The antibody Fv studied here covers a patch of bacterial mycoredoxin formed by one side of a short helix and the loops around it. The patch mixes acidic and basic side chains with a few hydrophobic ones.

Target sequence: MIKMYTTSWCPDCVAAKTALKKKGLEFEEIDIEQTEGAAEYVMSVNGGRRSVPTLVYQGDAVSLSNFSRAKLDAYLEKHGLQGA

Starting heavy and light variable domains: VH: EVQLQESGPSLVKPSQTLSLTCSVTGDSVTSNSWSWIRKFPGNKLEYMGYIFISGSTLYHPSLKSRISITRDTSKNQYYLQLNSVTTEDTATYYCARSLGDYWGQGTSVTVSS VL: DIVLTQSPATLSVTPGDSVSLSCRASQSVYRYLHWYQQKSHESPRLLIKYASRLESGIPSRFSGSGSGTDFTLSINSVETEDFGMYFCQQDNKSPLTFGGGTKLEIK

Computed backbone of the complex, before any changes:
Amino acid sequence: MIKMYTTSWCPDCVAAKTALKKKGLEFEEIDIEQTEGAAEYVMSVNGGRRSVPTLVYQGDAVSLSNFSRAKLDAYLEKHGLQGA
Amino acid sequence: EVQLQESGPSLVKPSQTLSLTCSVTGDSVTSNSWSWIRKFPGNKLEYMGYIFISGSTLYHPSLKSRISITRDTSKNQYYLQLNSVTTEDTATYYCARSLGDYWGQGTSVTVSS
Amino acid sequence: DIVLTQSPATLSVTPGDSVSLSCRASQSVYRYLHWYQQKSHESPRLLIKYASRLESGIPSRFSGSGSGTDFTLSINSVETEDFGMYFCQQDNKSPLTFGGGTKLEIK
């Protein structure tokens, strides 16, 4: 299960969620402003920055801030998640 | 109720190592992240660093060469070690849960010959 | 480093007055700006998280607003227990930084 660390006001997060939904991929959303410890985790994997959206799959975290389809596609390909 | 209490020396000589303990009650030291913060004379506050739930740390860049934050789950404590202190390290030192939702009472440390 | 500039440095008021304290960031911190109160001989106390979220147990006369670079802490009808230091703090980017503080004192 992909985890996506997000905030409710973040445009890049909306874009990332929309792109995952269009690919038919399931993911768990974790709002870093509502979930205790989530913001600290995001900082710990992003060099001290609250970078959202951050995807985590099988312990591999990546920031997709300044979202682009290319960033998402590269991550999904790395993990064999985009289908053929 | 979460409570944090700092303990350690109130006087340290220049070039020595400052070692402080934060004792935690009402929460587990492994269930959250924890920070050390200090207040200089003149009311300037500085985040010194953090220990995350994973055990990894993030330090203020100006302190990175001489700071260490560690924890002991069996004693439910976490620690600050600051090497090679100077008089500029004179401050009140606080431990805090997470990024600062609970604070200890603070401990005054003077660095003086 | 993100510099937080608080103004005024000192604000003298009579209990019952309403006041606003300013915090300006040198670059955007989005909503990752928090407000602390520190009374004399006490530890800092978190009042507001994420610019506008009032912490549990904090009186409703406290409120926060702003995003990006300009933030305000407002106290509606100051009470005698409100006098002390107020600090803003950002955790958008390491190193985490505090403002220089505003002293709220009795006129």
């Amino acid at each position: 299960m992909i985890k996506m660390y997000t905030t409710s006001w973040c445009p890049d997060c909306v874009a990332a969620k929309t792109a995952l939904k269009k690919k038919g991929l399931e993911f768990e959303e974790i709002d870093i402003e509502q979930t205790e410890g989530a913001a600290e985790y995001v900082m710990s994997v992003n060099g001290g920055r609250r970078s959202v959206p951050t995807l985590v799959y099988q312990g591999d975290a990546v920031s997709l801030s300044n979202f682009s389809r290319a960033k998402l596609d590269a991550y999904l390909e790395k993990h064999g998640l985009q289908g053929a | 109720e979460v409570q944090l209490q700092e303990s350690g020396p109130s006087l340290v000589k220049p070039s020595q190592t400052l070692s402080l303990t934060c004792s935690v009650t009402g929460d587990s030291v492994t269930s959250n992240s924890w920070s050390w913060i200090r207040k200089f004379p003149g009311n300037k506050l500085e985040y010194m660093g953090y220990i995350f739930i994973s055990g990894s740390t993030l330090y203020h860049p100006s302190l990175k060469s001489r700071i260490s934050i560690t924890r002991d789950t069996s004693k439910n404590q976490y620690y600050l070690q600051l090497n090679s202190v100077t008089t500029e390290d004179t401050a009140t030192y606080y431990c805090a849960r997470s990024l600062g939702d609970y604070w200890g009472q603070g401990t005054s440390v003077t660095v003086s010959s | 480093d993100i510099v937080l500039t608080q103004s005024p440095a000192t604000l003298s008021v009579t209990p019952g007055d309403s006041v606003s304290l300013s915090c300006r960031a040198s670059q955007s911190v989005y909503r990752y700006l928090h407000w602390y109160q520190q009374k004399s001989h006490e530890s800092p106390r978190l009042l507001i998280k994420y610019a506008s979220r009032l912490e549990s147990g904090i009186p409703s006369r406290f409120s926060g607003s702003g995003s990006g670079t300009d933030f305000t802490l407002s106290i509606n009808s100051v009470e005698t227990e409100d006098f002390g230091m107020y600090f803003c703090q950002q955790d958008n980017k390491s190193p985490l930084t505090f403002g220089g503080g505003t002293k709220l004192e009795i006129k």

The target's helix contributes Ala39, Glu40, Met43 and Ser44, and its loops contribute Thr7, Trp9, Ile32, Glu33, Gln34, Glu36, Gly47, Gly48, Arg49, Arg50 and Val52. Antibody residues are labelled heavy or light and numbered sequentially along each chain, not by an antibody numbering scheme. Every structure and every effect on binding comes from a computer model, not from measurement. Each variant is built on and compared with the current lead, the best design so far. At first this is the starting Fv, which the model cannot place on the target with confidence.

What does light Tyr30Asn, in CDR-L1, do to the starting design?

Prediction: The variant is a poorer predicted binder and is set aside. A small polar amide takes the place of an aromatic ring, but neither design has a reliable pose, so no contact can explain the difference.

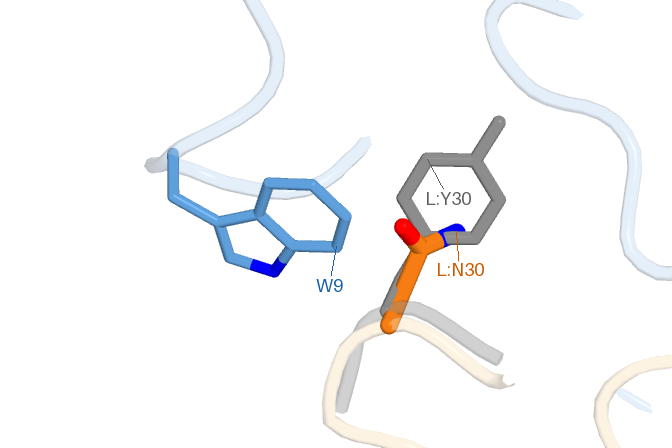
Light Tyr30Asn is shown with target Trp9, with the old side chain in gray, the new one in orange and target residues in blue. Only one of the repeated predictions is pictured each time, with dashes for its possible hydrogen bonds; the discussion ignores those that don't recur across predictions.

How does light Tyr32Trp, in the same loop, fare?

Prediction: This is a far better predicted binder, and it becomes the current lead. The Fv now settles into a defined pose, with light Trp32 lying against target Trp9 and Arg50 and hydrogen bonding to target Glu33. An indole offers a broad face to aromatic and arginine side chains, plus an NH that suits a carboxylate. That combination plausibly anchors the complex.

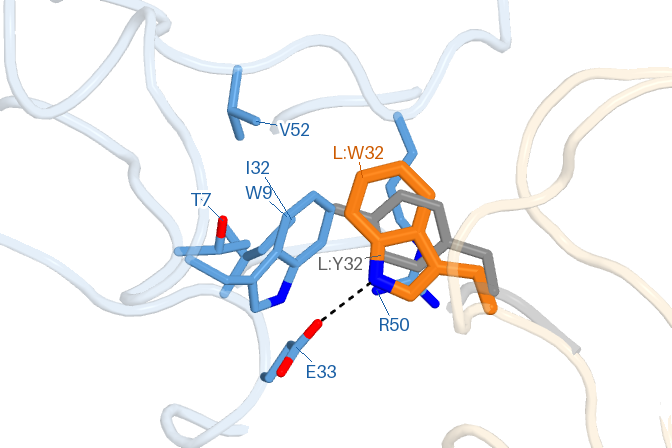
Light Tyr32Trp is shown with target Thr7, Trp9, Ile32, Glu33, Arg50 and Val52.

What follows from light Tyr30His?

Prediction: The variant is about as good a predicted binder as the current lead, which stays. Light Tyr30 rests against target Trp9, and histidine does the same. A smaller flat ring seems to be enough for this contact.

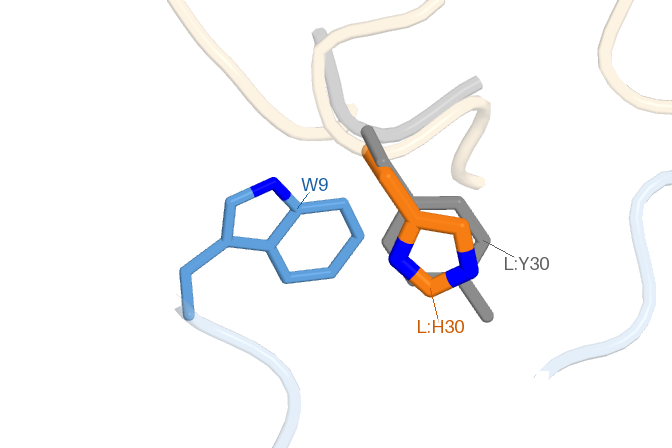
Light Tyr30His is shown with target Trp9.

What is the effect of light Arg31Val, next door in CDR-L1?

Prediction: A far poorer predicted binder results, and it is dropped. Light Arg31 has no consistent target contact in the current lead, yet with valine the model loses the pose. The contacts do not explain this, though a β-branched residue might disturb the loop that carries light Trp32.

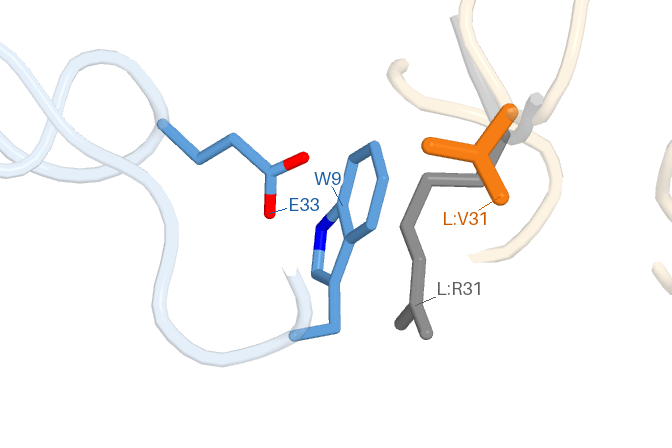
Light Arg31Val is shown with target Trp9 and Glu33, with the variant laid onto the earlier design's pose.

How does heavy Ser98Arg, in CDR-H3, compare?

Prediction: It is neither a better nor a poorer predicted binder to any clear degree, so the current lead remains. The serine hydrogen bonds to target Glu40, whereas the longer arginine lies against target Glu36 and forms a salt bridge with it. Meanwhile heavy Tyr50 gains contact with target Glu40 and heavy Leu99 loses it. These exchanges within an acidic area appear to cancel out.

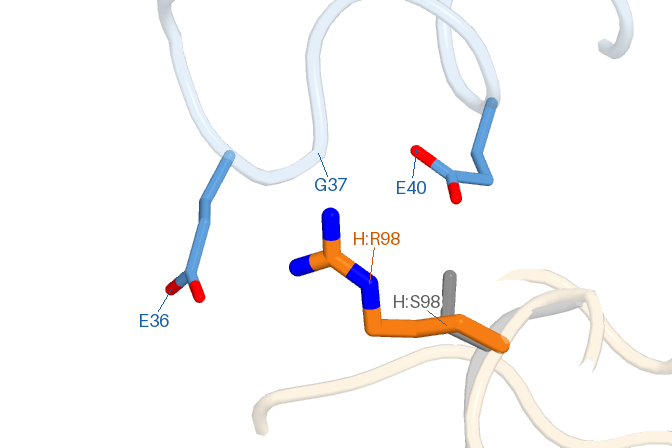
Heavy Ser98Arg is shown with target Glu36, Gly37 and Glu40.

What happens with light Asp91Arg, in CDR-L3?

Prediction: The replacement gives a far poorer predicted binder and is not kept. Light Asp91 holds target Arg50 through a salt bridge and a backbone hydrogen bond, and the variant has no dependable pose. Reversing the charge removes that ion pair and probably sets two positive groups against each other.

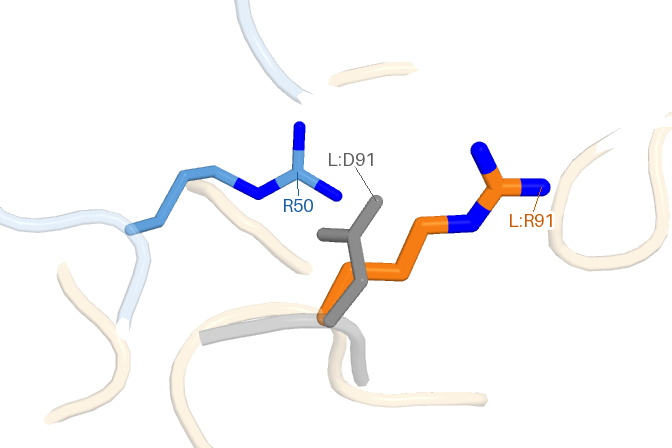
Light Asp91Arg is shown with target Arg50.

What comes of pairing heavy Phe52Leu, in CDR-H2, with heavy Ser98Tyr?

Prediction: Together they make a far poorer predicted binder, and both are discarded. In the current lead, heavy Phe52 lies against target Glu40 and Ser44 while heavy Ser98 hydrogen bonds to target Glu40. The variant cannot be placed reliably. Losing one ring or crowding in another could be responsible, and the pair does not reveal which.

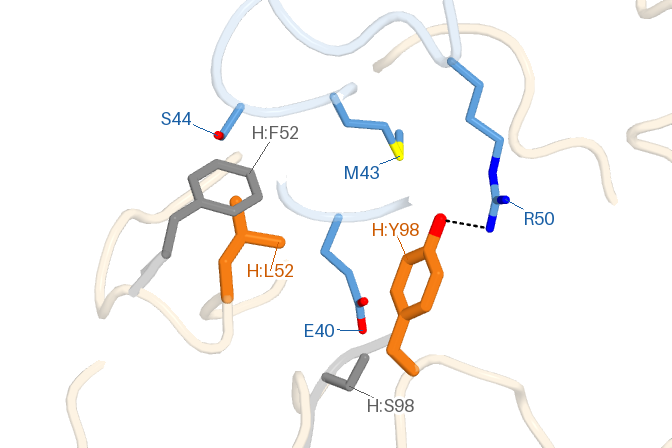
Heavy Phe52Leu and heavy Ser98Tyr are shown with target Glu40, Met43, Ser44 and Arg50.

What does heavy Phe52Ser do on its own?

Prediction: The current lead stays, as this is a poorer predicted binder. The serine touches target Tyr41 instead of Glu40 and Ser44. Heavy Asn32 gains a hydrogen bond to target Glu36, and heavy Tyr50 meets target Glu40 and bonds to its backbone, but light Tyr50 loses its hydrogen bond to target Arg50. The new contacts apparently do not make up for that bond and the ring's cover of the helix.

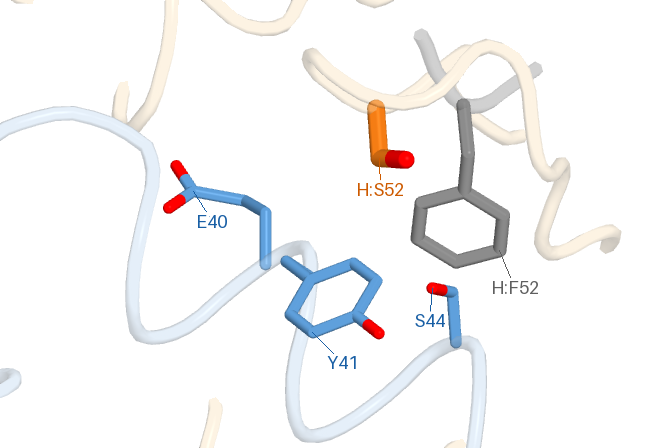
Heavy Phe52Ser is shown with target Glu40, Tyr41 and Ser44.

How does heavy Leu99Phe, in CDR-H3, turn out?

Prediction: It yields a better predicted binder and takes over as the current lead. Leucine touches only target Glu40, while phenylalanine keeps that contact and also reaches target Met43. Methionine sits well against aromatic rings, so the added nonpolar contact is a likely source of the gain.

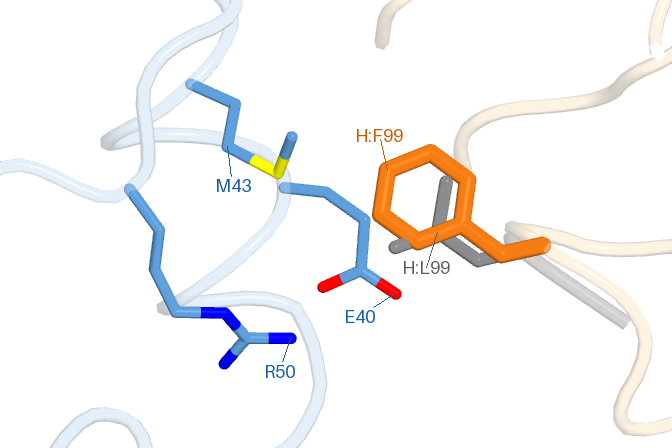
Heavy Leu99Phe is shown with target Glu40, Met43 and Arg50.

What is the result of heavy Ser98Gly?

Prediction: This variant is a poorer predicted binder and is not carried forward. Heavy Ser98 both touches and hydrogen bonds to target Glu40, which glycine only grazes. Since arginine is tolerated here, the position seems to benefit from a side chain that can engage one of the nearby glutamates.

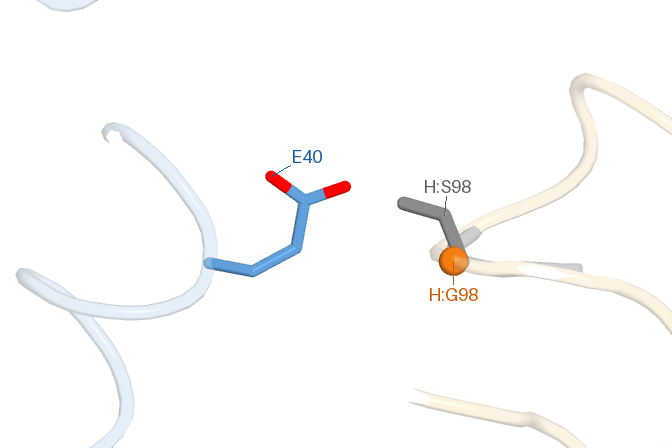
Heavy Ser98Gly is shown with target Glu40.

How do light Trp32Tyr and light Asp91Ala fare together?

Prediction: The pair is a far poorer predicted binder, leaving the current lead in place. Both original residues engage target Arg50, the tryptophan by lying against it and the aspartate by charge and a backbone hydrogen bond. The tryptophan also contacts target Trp9 and Glu33. With both replaced, no trustworthy pose remains, although the loss cannot be divided between them.

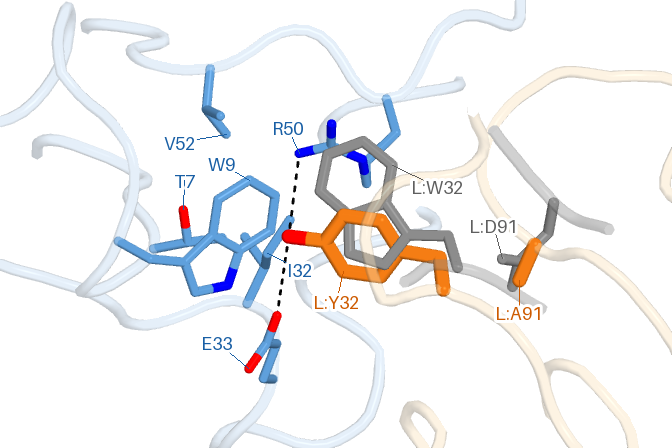
Light Trp32Tyr and light Asp91Ala are shown with target Thr7, Trp9, Ile32, Glu33, Arg50 and Val52.

What about heavy Asn32His, in CDR-H1, with light Lys93Gln, in CDR-L3?

Prediction: The combination is a better predicted binder, and both replacements enter the current lead. Heavy position 32 only brushes target Glu36, before and after. Light Lys93 lies against target Arg49, and glutamine keeps that contact while adding a hydrogen bond. Exchanging a positive charge for a neutral amide beside an arginine makes chemical sense, but neither replacement is tested alone, so the credit belongs to the pair.

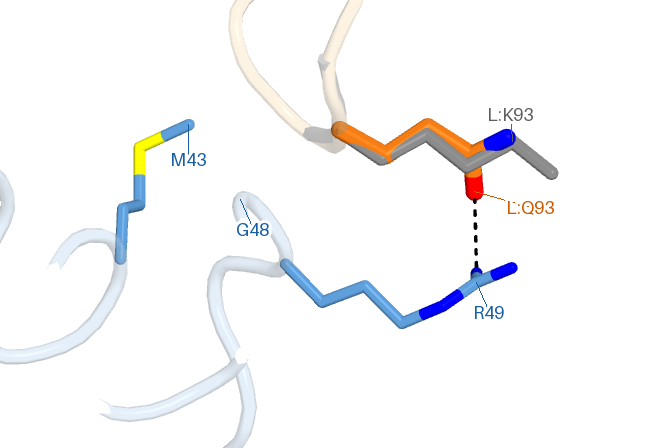
Light Lys93Gln is shown with target Met43, Gly48 and Arg49.

What do heavy Phe52Tyr and light Tyr30Phe do in combination?

Prediction: They produce a poorer predicted binder, and neither is kept. Each ring retains its partner, target Ser44 for heavy position 52 and target Trp9 for light position 30. Elsewhere, light Tyr50 loses its hydrogen bond to target Arg50. Adding one hydroxyl and removing another may shift the fit, but it is unclear which matters.

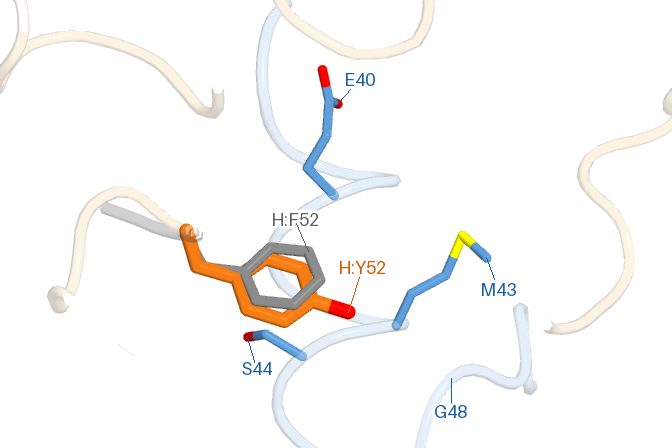
Heavy Phe52Tyr is shown with target Glu40, Met43, Ser44 and Gly48.

How does heavy Phe99Tyr compare?

Prediction: Tyrosine makes a poorer predicted binder, so phenylalanine stays. Both rings lie against target Glu40 and Met43, and the contacts alone do not explain the drop. One possibility is that the hydroxyl is partly buried without a hydrogen bonding partner.

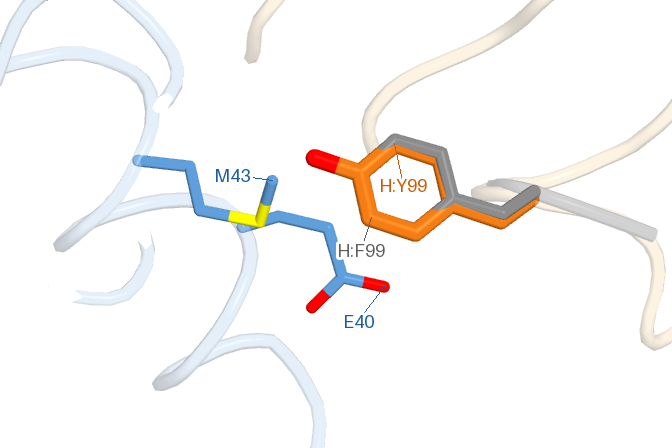
Heavy Phe99Tyr is shown with target Glu40 and Met43.

What follows from heavy Ser33Asp, in CDR-H1, with light Gln93Arg?

Prediction: The variant is a far poorer predicted binder and is set aside. Heavy Asp33 still touches target Glu40, as the serine does, but now brings a negative charge close to it. Light Arg93 still touches target Arg49, but trades the glutamine's hydrogen bond for a pairing of positive charges. Repulsion at either site or both probably accounts for the loss.

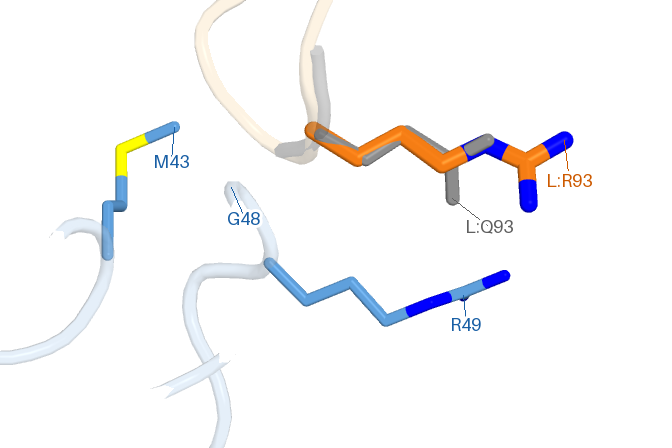
Light Gln93Arg is shown with target Met43, Gly48 and Arg49.

What happens when heavy Ser98Gly accompanies light Trp32Tyr?

Prediction: This is a far poorer predicted binder, and the current lead is unchanged. Glycine again gives up the hydrogen bond to target Glu40. Light Tyr32 touches target Trp9, Glu33 and Arg50 and still hydrogen bonds to Glu33. Glycine alone costs less in an earlier lead, which suggests that the smaller ring adds to the loss despite having the same partners.

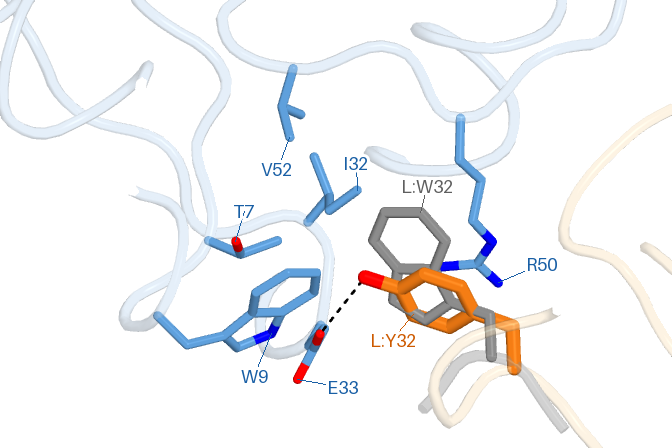
Light Trp32Tyr is shown with target Thr7, Trp9, Ile32, Glu33, Arg50 and Val52.

How does light Trp32Phe fare alongside light Arg53Gln, in CDR-L2?

Prediction: The two give a far poorer predicted binder and are dropped. In the current lead, light Trp32 hydrogen bonds to target Glu33 while lying against target Trp9 and Arg50, and light Arg53 bonds to the backbone of that same glutamate. The variant has no reliable pose. Phenylalanine lacks a side-chain donor and glutamine is shorter than arginine, so either could loosen the hold on target Glu33.

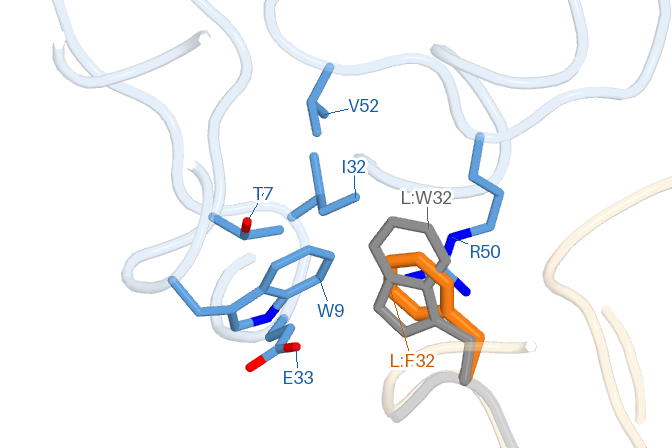
Light Trp32Phe is shown with target Thr7, Trp9, Ile32, Glu33, Arg50 and Val52.

The best design overall carries light Tyr32Trp, heavy Leu99Phe, heavy Asn32His and light Lys93Gln. It is a far better predicted binder than the starting Fv, and its interface is modelled with confidence.

Its sequence: VH: EVQLQESGPSLVKPSQTLSLTCSVTGDSVTSHSWSWIRKFPGNKLEYMGYIFISGSTLYHPSLKSRISITRDTSKNQYYLQLNSVTTEDTATYYCARSFGDYWGQGTSVTVSS VL: DIVLTQSPATLSVTPGDSVSLSCRASQSVYRWLHWYQQKSHESPRLLIKYASRLESGIPSRFSGSGSGTDFTLSINSVETEDFGMYFCQQDNQSPLTFGGGTKLEIK

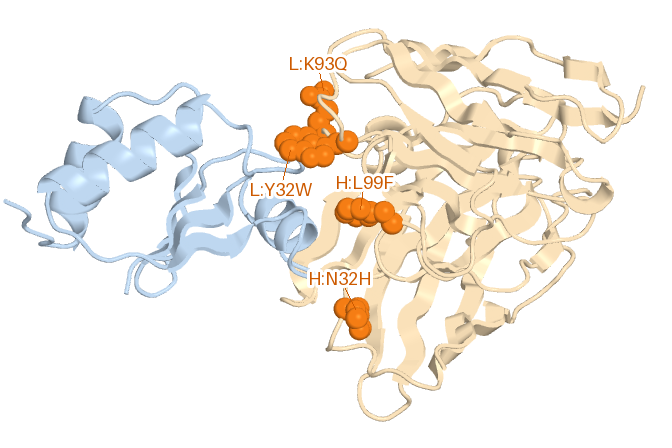
The whole final complex is shown with the target in pale blue, the binder in pale orange and the side chains that differ from the start as orange spheres.

On the target's loops, the predictions favor tryptophan at light position 32, where it serves target Trp9, Glu33 and Arg50 at once. They also favor an acid at light 91 opposite target Arg50, a ring such as tyrosine or histidine at light 30 against target Trp9, and arginine at light 31, which touches that tryptophan in the final model. Beside target Arg49, a neutral hydrogen bonding residue such as glutamine appears to suit light 93. Supporting hydrogen bonds run from light Tyr50 to target Arg50 and from light Arg53 to the backbone of target Glu33, while light Asn92 and Ser94 pair backbone to backbone with target Arg50 and Gly48, respectively.

Around the helix, the predictions favor phenylalanine at heavy 99 against target Glu40 and Met43, and at heavy 52 against target Ser44. Heavy 98 does best with a hydrogen bond donor for the nearby glutamates, either serine or arginine. Heavy Ser33 rests on target Glu40, and heavy Arg97 forms a salt bridge with target Glu36.

The predictions argue against smaller rings at light 32, valine at light 31, serine at heavy 52, glycine at heavy 98 and tyrosine at heavy 99. They also disfavor like charges facing target Arg50 and, judging from one paired variant, target Glu40 or Arg49.